The target is a PqqD family protein from Knoellia.

Target sequence: MKVQRRQDQVVDWLSRDGETIVLARRSIVRLSDVGAAVFALTERPVDIEDLARGLEAEFGPPGSGSALAATTDAVTELVRHGVVRRSE

Starting binder sequence: NPRYEGPGFLGSGEISPEEYRRMVDKAAKASPETWRLFLEGIDRLLEAESEEEARRIIEEILEILDAD

Here is the predicted structure of the unmutated complex.
Amino acid sequence: MKVQRRQDQVVDWLSRDGETIVLARRSIVRLSDVGAAVFALTERPVDIEDLARGLEAEFGPPGSGSALAATTDAVTELVRHGVVRRSE
Amino acid sequence: NPRYEGPGFLGSGEISPEEYRRMVDKAAKASPETWRLFLEGIDRLLEAESEEEARRIIEEILEILDAD
């Protein structure tokens, strides 16, 4: 399974002082630290297991559960808000 | 700094690309105080319960940025 930024819906974004605001279609979305990292890492399609390794390298392991489970949850939220999509 | 928290969805209202561009262009250059007020406005947008309320909050954010 791969994850990619919804380039067809992401019109623009602003990153400043550790905050990221995205315009997806006509909706403003403010991303968490993890959401912003997923957004930055998925300009091209990324395998979700590779994405999880990248997030773990940046943030360390999650407080509970696996990095893959936490990454999957974050991706699910971003899909719901039109920021990324799953493929394959 | 919360780890692995999901993305915040901050807007339920519509904004034109031109309004969005004006908003972020000004927010990128805003004074630290105006930047804080902008982020507080975005957080209020998360709490909006109707499209009408969201539209009013967006207009207030633009006024804050225009006053910088």
């Amino acid at each position: 399974m791969k994850v990619q930024r919804r380039q067809d819906q992401v019109v623009d974004w602003l990153s400043r002082d550790g905050e990221t605001i995205v315009l997806a279609r006509r909706s403003i979305v403010r991303l968490s630290d993890v959401g912003a990292a997923v957004f930055a890492l998925t300009e091209r399609p990324v395998d979700i297991e590779d994405l999880a390794r990248g997030l773990e390298a940046e943030f360390g392991p999650p407080g509970s559960g696996s990095a893959l489970a936490a990454t999957t949850d974050a991706v699910t939220e971003l899909v719901r808000h039109g920021v990324v999509r799953r493929s394959e | 700094n919360p780890r692995y928290e999901g993305p915040g969805f901050l807007g339920s209202g519509e904004i034109s690309p031109e309004e969005y561009r004006r908003m972020v262009d000004k927010a990128a250059k805003a004074s630290p105080e105006t930047w804080r007020l902008f982020l507080e406005g975005i957080d209020r947008l998360l709490e909006a319960e109707s499209e009408e309320e969201a539209r009013r909050i967006i207009e207030e954010i633009l006024e804050i940025l225009d006053a910088d």

All structures here were computed rather than measured, so every effect on binding is a prediction.

## Trial 1: position 14

The replacement E14→Q, in the binder's strand, was computed to be neutral. Glutamate had formed a salt bridge with target R26, whereas uncharged glutamine only grazed it, suggesting that this charge pair contributed little. The starting design remained the running best.

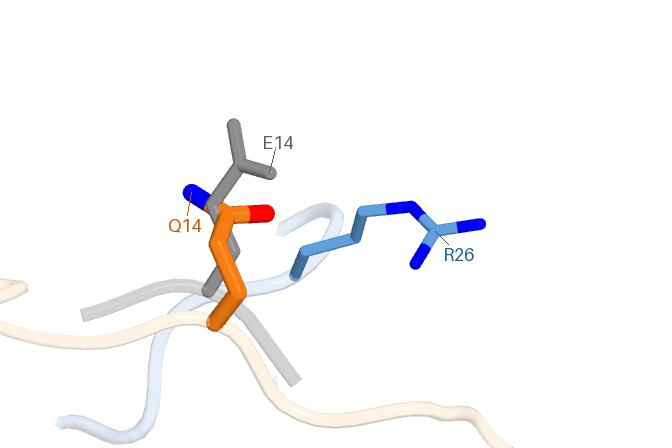
E14→Q beside target R26, with the old side chain in gray, the new one in orange and the target in blue. These views use one predicted model apiece and draw its polar contacts as dashes; some don't hold up in repeat predictions, and the text doesn't count them.

## Trial 2: position 9

With F9→V, in the binder's N-terminal loop, the modelled interface improved, giving a new running best. Phenylalanine had rested against target V29 and H81. Valine kept both and added E77 and L78 on the target helix, perhaps because its compact, branched side chain let the loop settle closer.

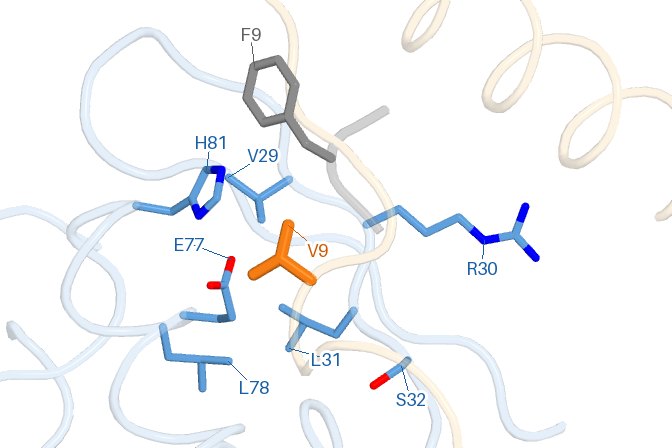
F9→V among target V29, E77, L78 and H81, with the old binder laid onto the new pose.

## Trial 3: positions 12 and 31

Together, S12→D in the strand and S31→D in a loop underperformed in silico and were dropped. Binder D12 kept serine's contact with target V29 and added H81, while position 31 still only brushed target R16. Placing a charge against nonpolar V29 may have been costly, but neither replacement was tested alone.

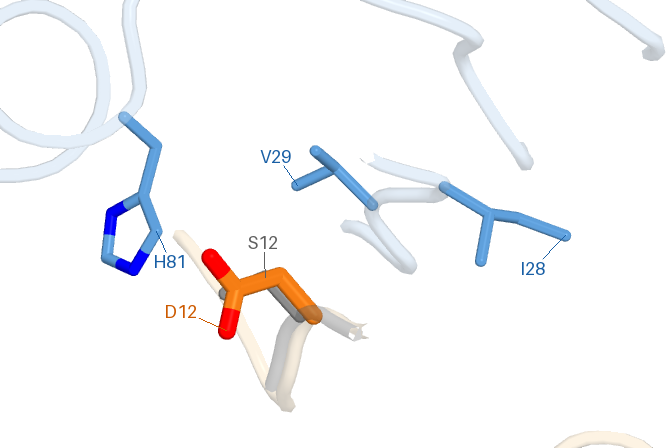
S12→D with target I28, V29 and H81.

## Trial 4: position 3

R3→Q, in the N-terminal loop, left the modelled interface about as good as before and was not kept. Arginine had made salt bridges with target D33 and E58 and touched F59. Glutamine met only D33, through a hydrogen bond, so the salt bridges appeared dispensable.

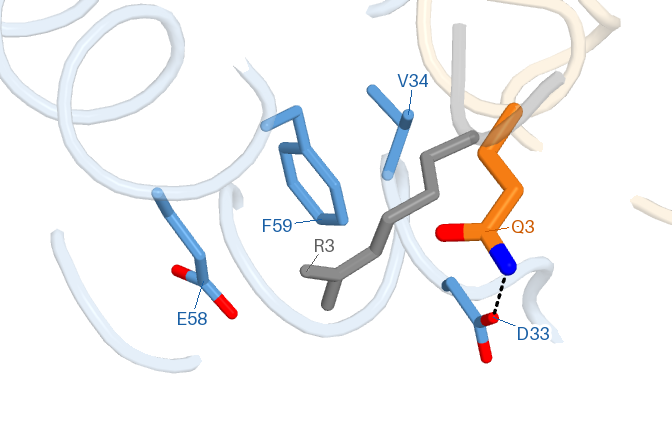
R3→Q near target D33, V34, E58 and F59.

## Trial 5: position 3 again

The charge reversal R3→E performed about like the running best in silico and was set aside. Glutamate gave up the salt bridges and put a negative charge near target D33. A flexible chain end may accommodate such repulsion, and the contacts of binder N1 and Y4 did shift.

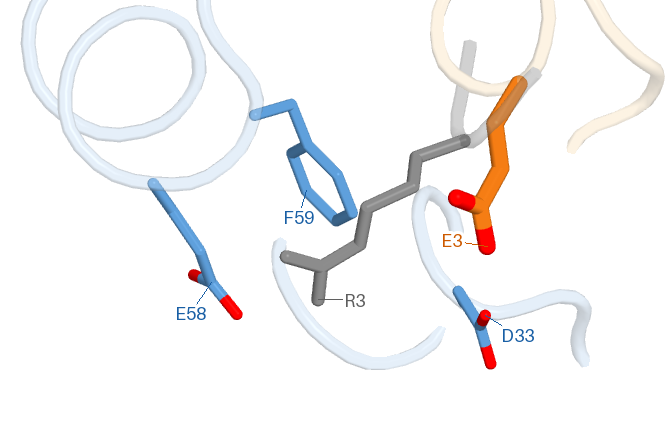
R3→E near target D33, E58 and F59.

## Trial 6: positions 14 and 39

Combining E14→D in the strand with L39→Q in the second helix was computed to be unfavorable, and neither was retained. Binder D14 only skimmed target R26 and S27. Binder Q39 still lay against target E19 but exchanged leucine's packing against R30 for a hydrogen bond. Lost nonpolar contact could explain the result, though the two effects cannot be separated.

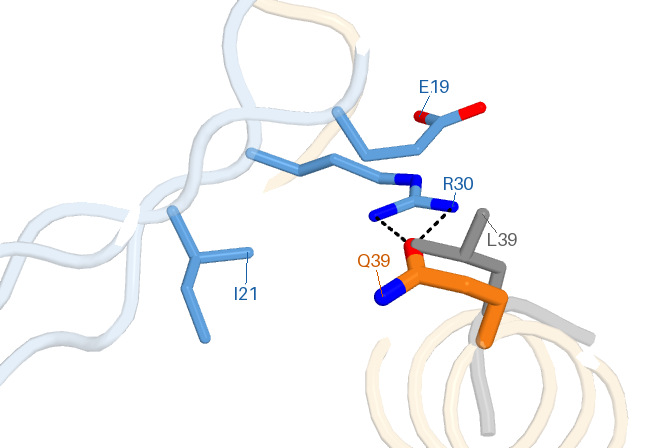
L39→Q with target E19, I21 and R30.

## Trial 7: positions 17 and 29

P17→E and K29→I, both in the first helix, made little computed difference, so the running best stood. Binder E17 preserved proline's contact with target L23 and also reached V11. Isoleucine, like lysine before it, hardly engaged target R16.

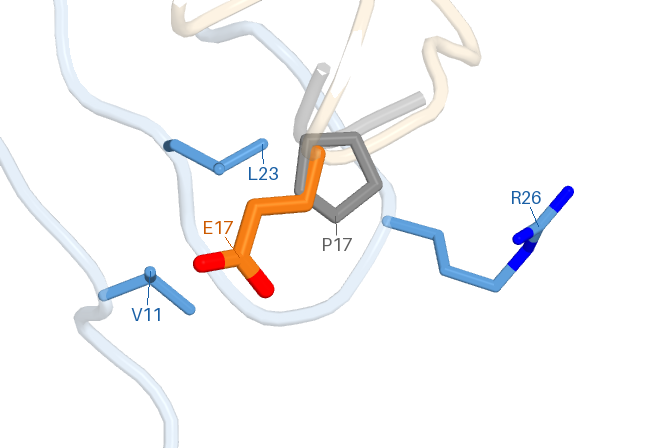
P17→E with target V11, L23 and R26.

## Trial 8: position 39

The L39→Y design was expected to be a weaker binder and was discarded. Tyrosine lay against target E19 and R30, as leucine had, and hydrogen-bonded to both. As with glutamine here, new hydrogen bonds accompanied a poorer outcome, possibly because they did not repay the cost of stripping water from polar groups.

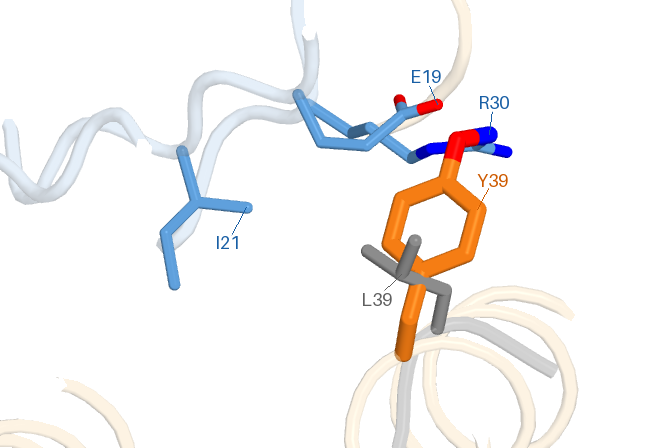
L39→Y with target E19, I21 and R30.

## Trial 9: position 20

After Y20→M, in the first helix, the modelled interface deteriorated, so tyrosine stayed. It had contacted target D12, V22, L23 and I28 and hydrogen-bonded to the backbone of I21. Methionine kept only L23, turning toward target V11 and R26. A flexible chain probably covered this largely nonpolar patch less well than a flat ring.

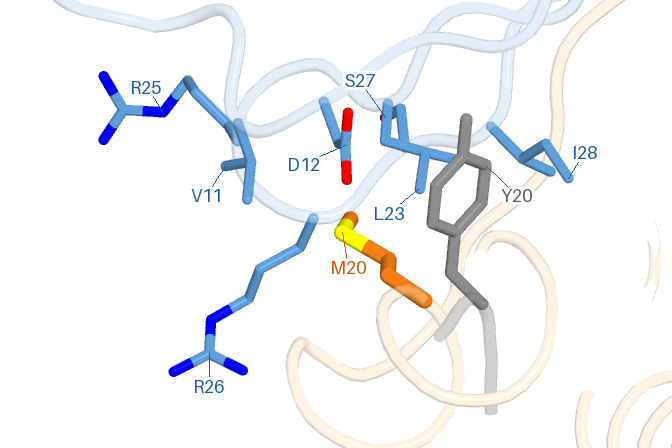
Y20→M among target V11, D12, L23, R26 and I28.

## Trial 10: position 10

L10→I, in the strand, was neutral in silico and was not adopted. Both isomers made a backbone hydrogen bond with target R30 and lay along R30, L31 and S32, so moving the side-chain branch seemed to matter little.

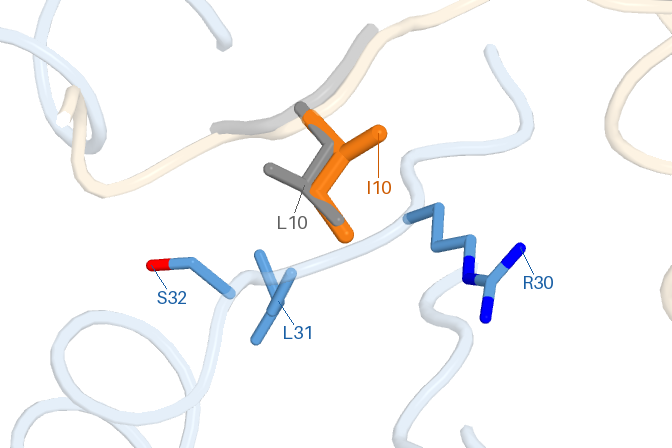
L10→I alongside target R30, L31 and S32.

## Trial 11: position 13

G13→Q, also in the strand, was computed to be favorable and joined the running best. Both residues made the same backbone hydrogen bond with target I28, so the contacts do not explain the gain. Replacing flexible glycine may have steadied the strand, but only if the particular side chain also suited the site.

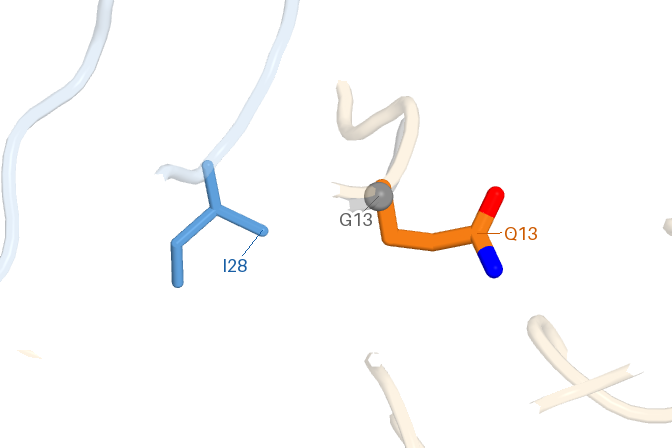
G13→Q opposite target I28.

## Trial 12: positions 3 and 35

With R3→H in the N-terminal loop and W35→D in the second helix, the modelled interface deteriorated sharply, and both were dropped. Histidine lost arginine's salt bridges but stayed against target D33 and F59. Aspartate lost tryptophan's contacts with target L14, R16 and E19 and sat near the like-charged target D12. Given the earlier tolerance at position 3, W35→D was the likelier cause, although it was not isolated.

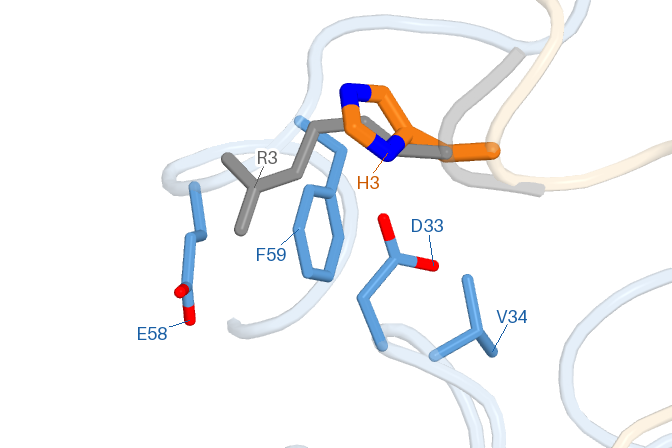
R3→H near target D33, V34, E58 and F59.

## Trial 13: position 10 again

The L10→Y design was expected to bind about as well as the running best, which kept leucine. Tyrosine preserved the backbone bond to target R30 and the contacts with R30, L31 and S32. Backbone pairing apparently mattered more here than the choice among bulky side chains.

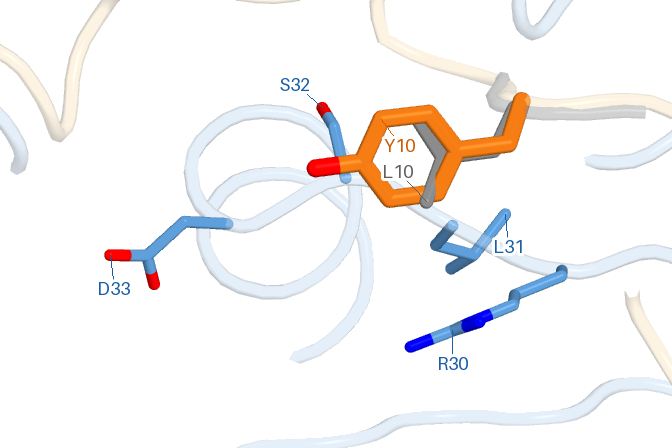
L10→Y alongside target R30, L31, S32 and D33.

## Trial 14: positions 4 and 20

Y4→V in the N-terminal loop and Y20→F in the first helix together outperformed the running best in silico, and both were carried forward. Binder Y4 had touched target F59, P61, P62 and A70. Valine nestled among L55, E56, F59 and A67, pairing its backbone with that of target G60.

Binder F20 lost tyrosine's hydrogen bond to target I21, but kept the other contacts and added packing against W13 and I21. Either replacement, or both, may have improved the nonpolar fit.

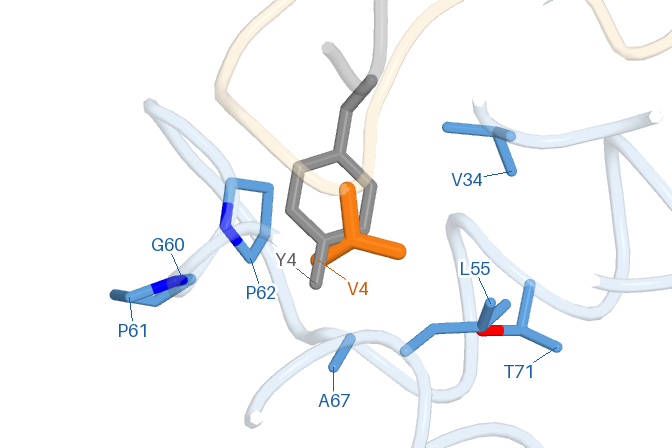
Y4→V among target L55, G60, P61, P62 and A67.

## Trial 15: position 13 again

Q13→L was computed to be strongly unfavorable, so glutamine stayed. The backbone hydrogen bond with target I28 persisted, leaving the drop unexplained by contacts. Leucine also restricts a backbone more than glycine does, so stiffening alone could not account for glutamine's advantage.

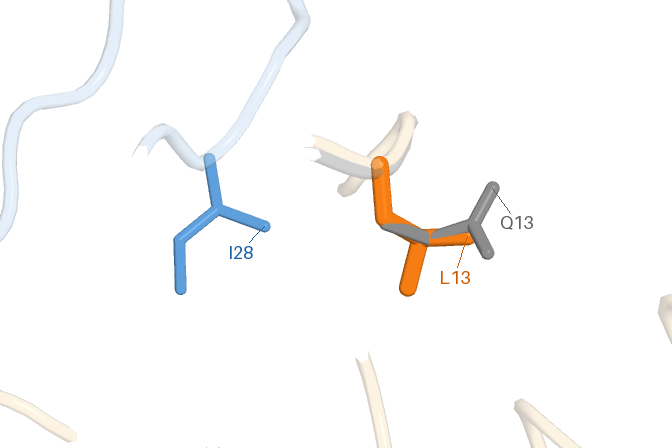
Q13→L opposite target I28.

## Trial 16: position 20 again

F20→V gave what was expected to be a much weaker binder and was rejected. Phenylalanine had spanned target D12, W13, I21, V22, L23 and I28, whereas valine reached only L23. Binder R21 also lost its salt bridge with target D12. Being nonpolar was apparently insufficient without the ring's breadth.

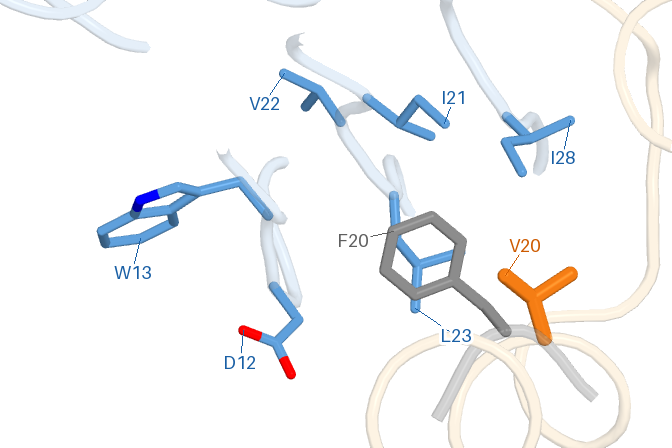
F20→V among target D12, W13, I21, V22, L23 and I28.

## Trial 17: positions 12 and 20

The pair S12→Q and F20→S underperformed badly in silico, leaving the running best unchanged. Binder Q12 gained a hydrogen bond to target S27 and contact with H81, but binder S20 retained only target L23. The resemblance to F20→V suggested that losing the ring dominated, while the effect of S12→Q remained unknown.

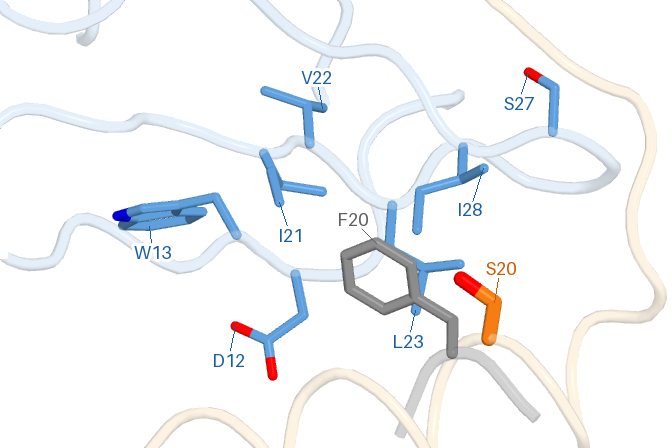
F20→S among target D12, W13, I21, V22, L23 and I28.

## Trial 18: position 29

With K29→D, at the end of the first helix, the modelled interface neither improved nor deteriorated appreciably, and lysine was retained. Both side chains made only glancing contact with target R16, probably too little for the charge to matter.

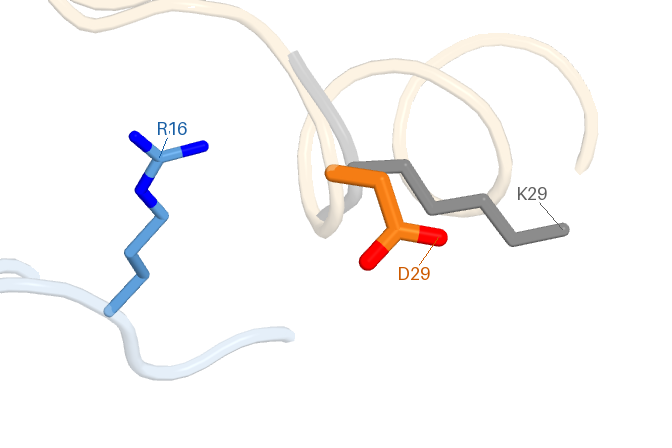
K29→D beside target R16.

## The resulting design

The overall best came from trial 14 and carried Y4→V, F9→V, G13→Q and Y20→F. It was expected to be a far stronger binder than the starting design, and its interface was predicted with confidence.

Final binder sequence: NPRVEGPGVLGSQEISPEEFRRMVDKAAKASPETWRLFLEGIDRLLEAESEEEARRIIEEILEILDAD

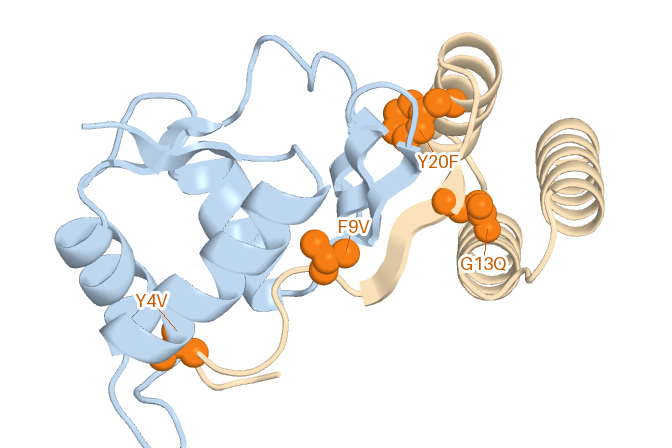
The final complex, with the target in pale blue, the binder in pale orange and side chains that differ from the start as orange spheres.

## What this target wants

The predictions favor a binder whose residues 8 to 15 run along target R26 to S32, held by backbone hydrogen bonds. In that stretch, they prefer compact valine at position 9, against target V29, E77, L78 and H81, and glutamine over glycine or leucine at 13. Binder position 20 calls for an aromatic ring over target I21, V22, L23 and I28. Phenylalanine there did best alongside valine at 4, near target L55 and F59.

In the binder's second helix, the predictions favor keeping W35 against target L14, R16 and E19, though that evidence came from a paired replacement, and nonpolar L39 beside target E19. Binder positions 3, 10, 14 and 29 each tolerated change.

They argue against smaller or nonaromatic residues at 20, leucine at 13 and tyrosine at 39, and less certainly against aspartate at 35. An added hydrogen bond or salt bridge was no guarantee of better predicted binding.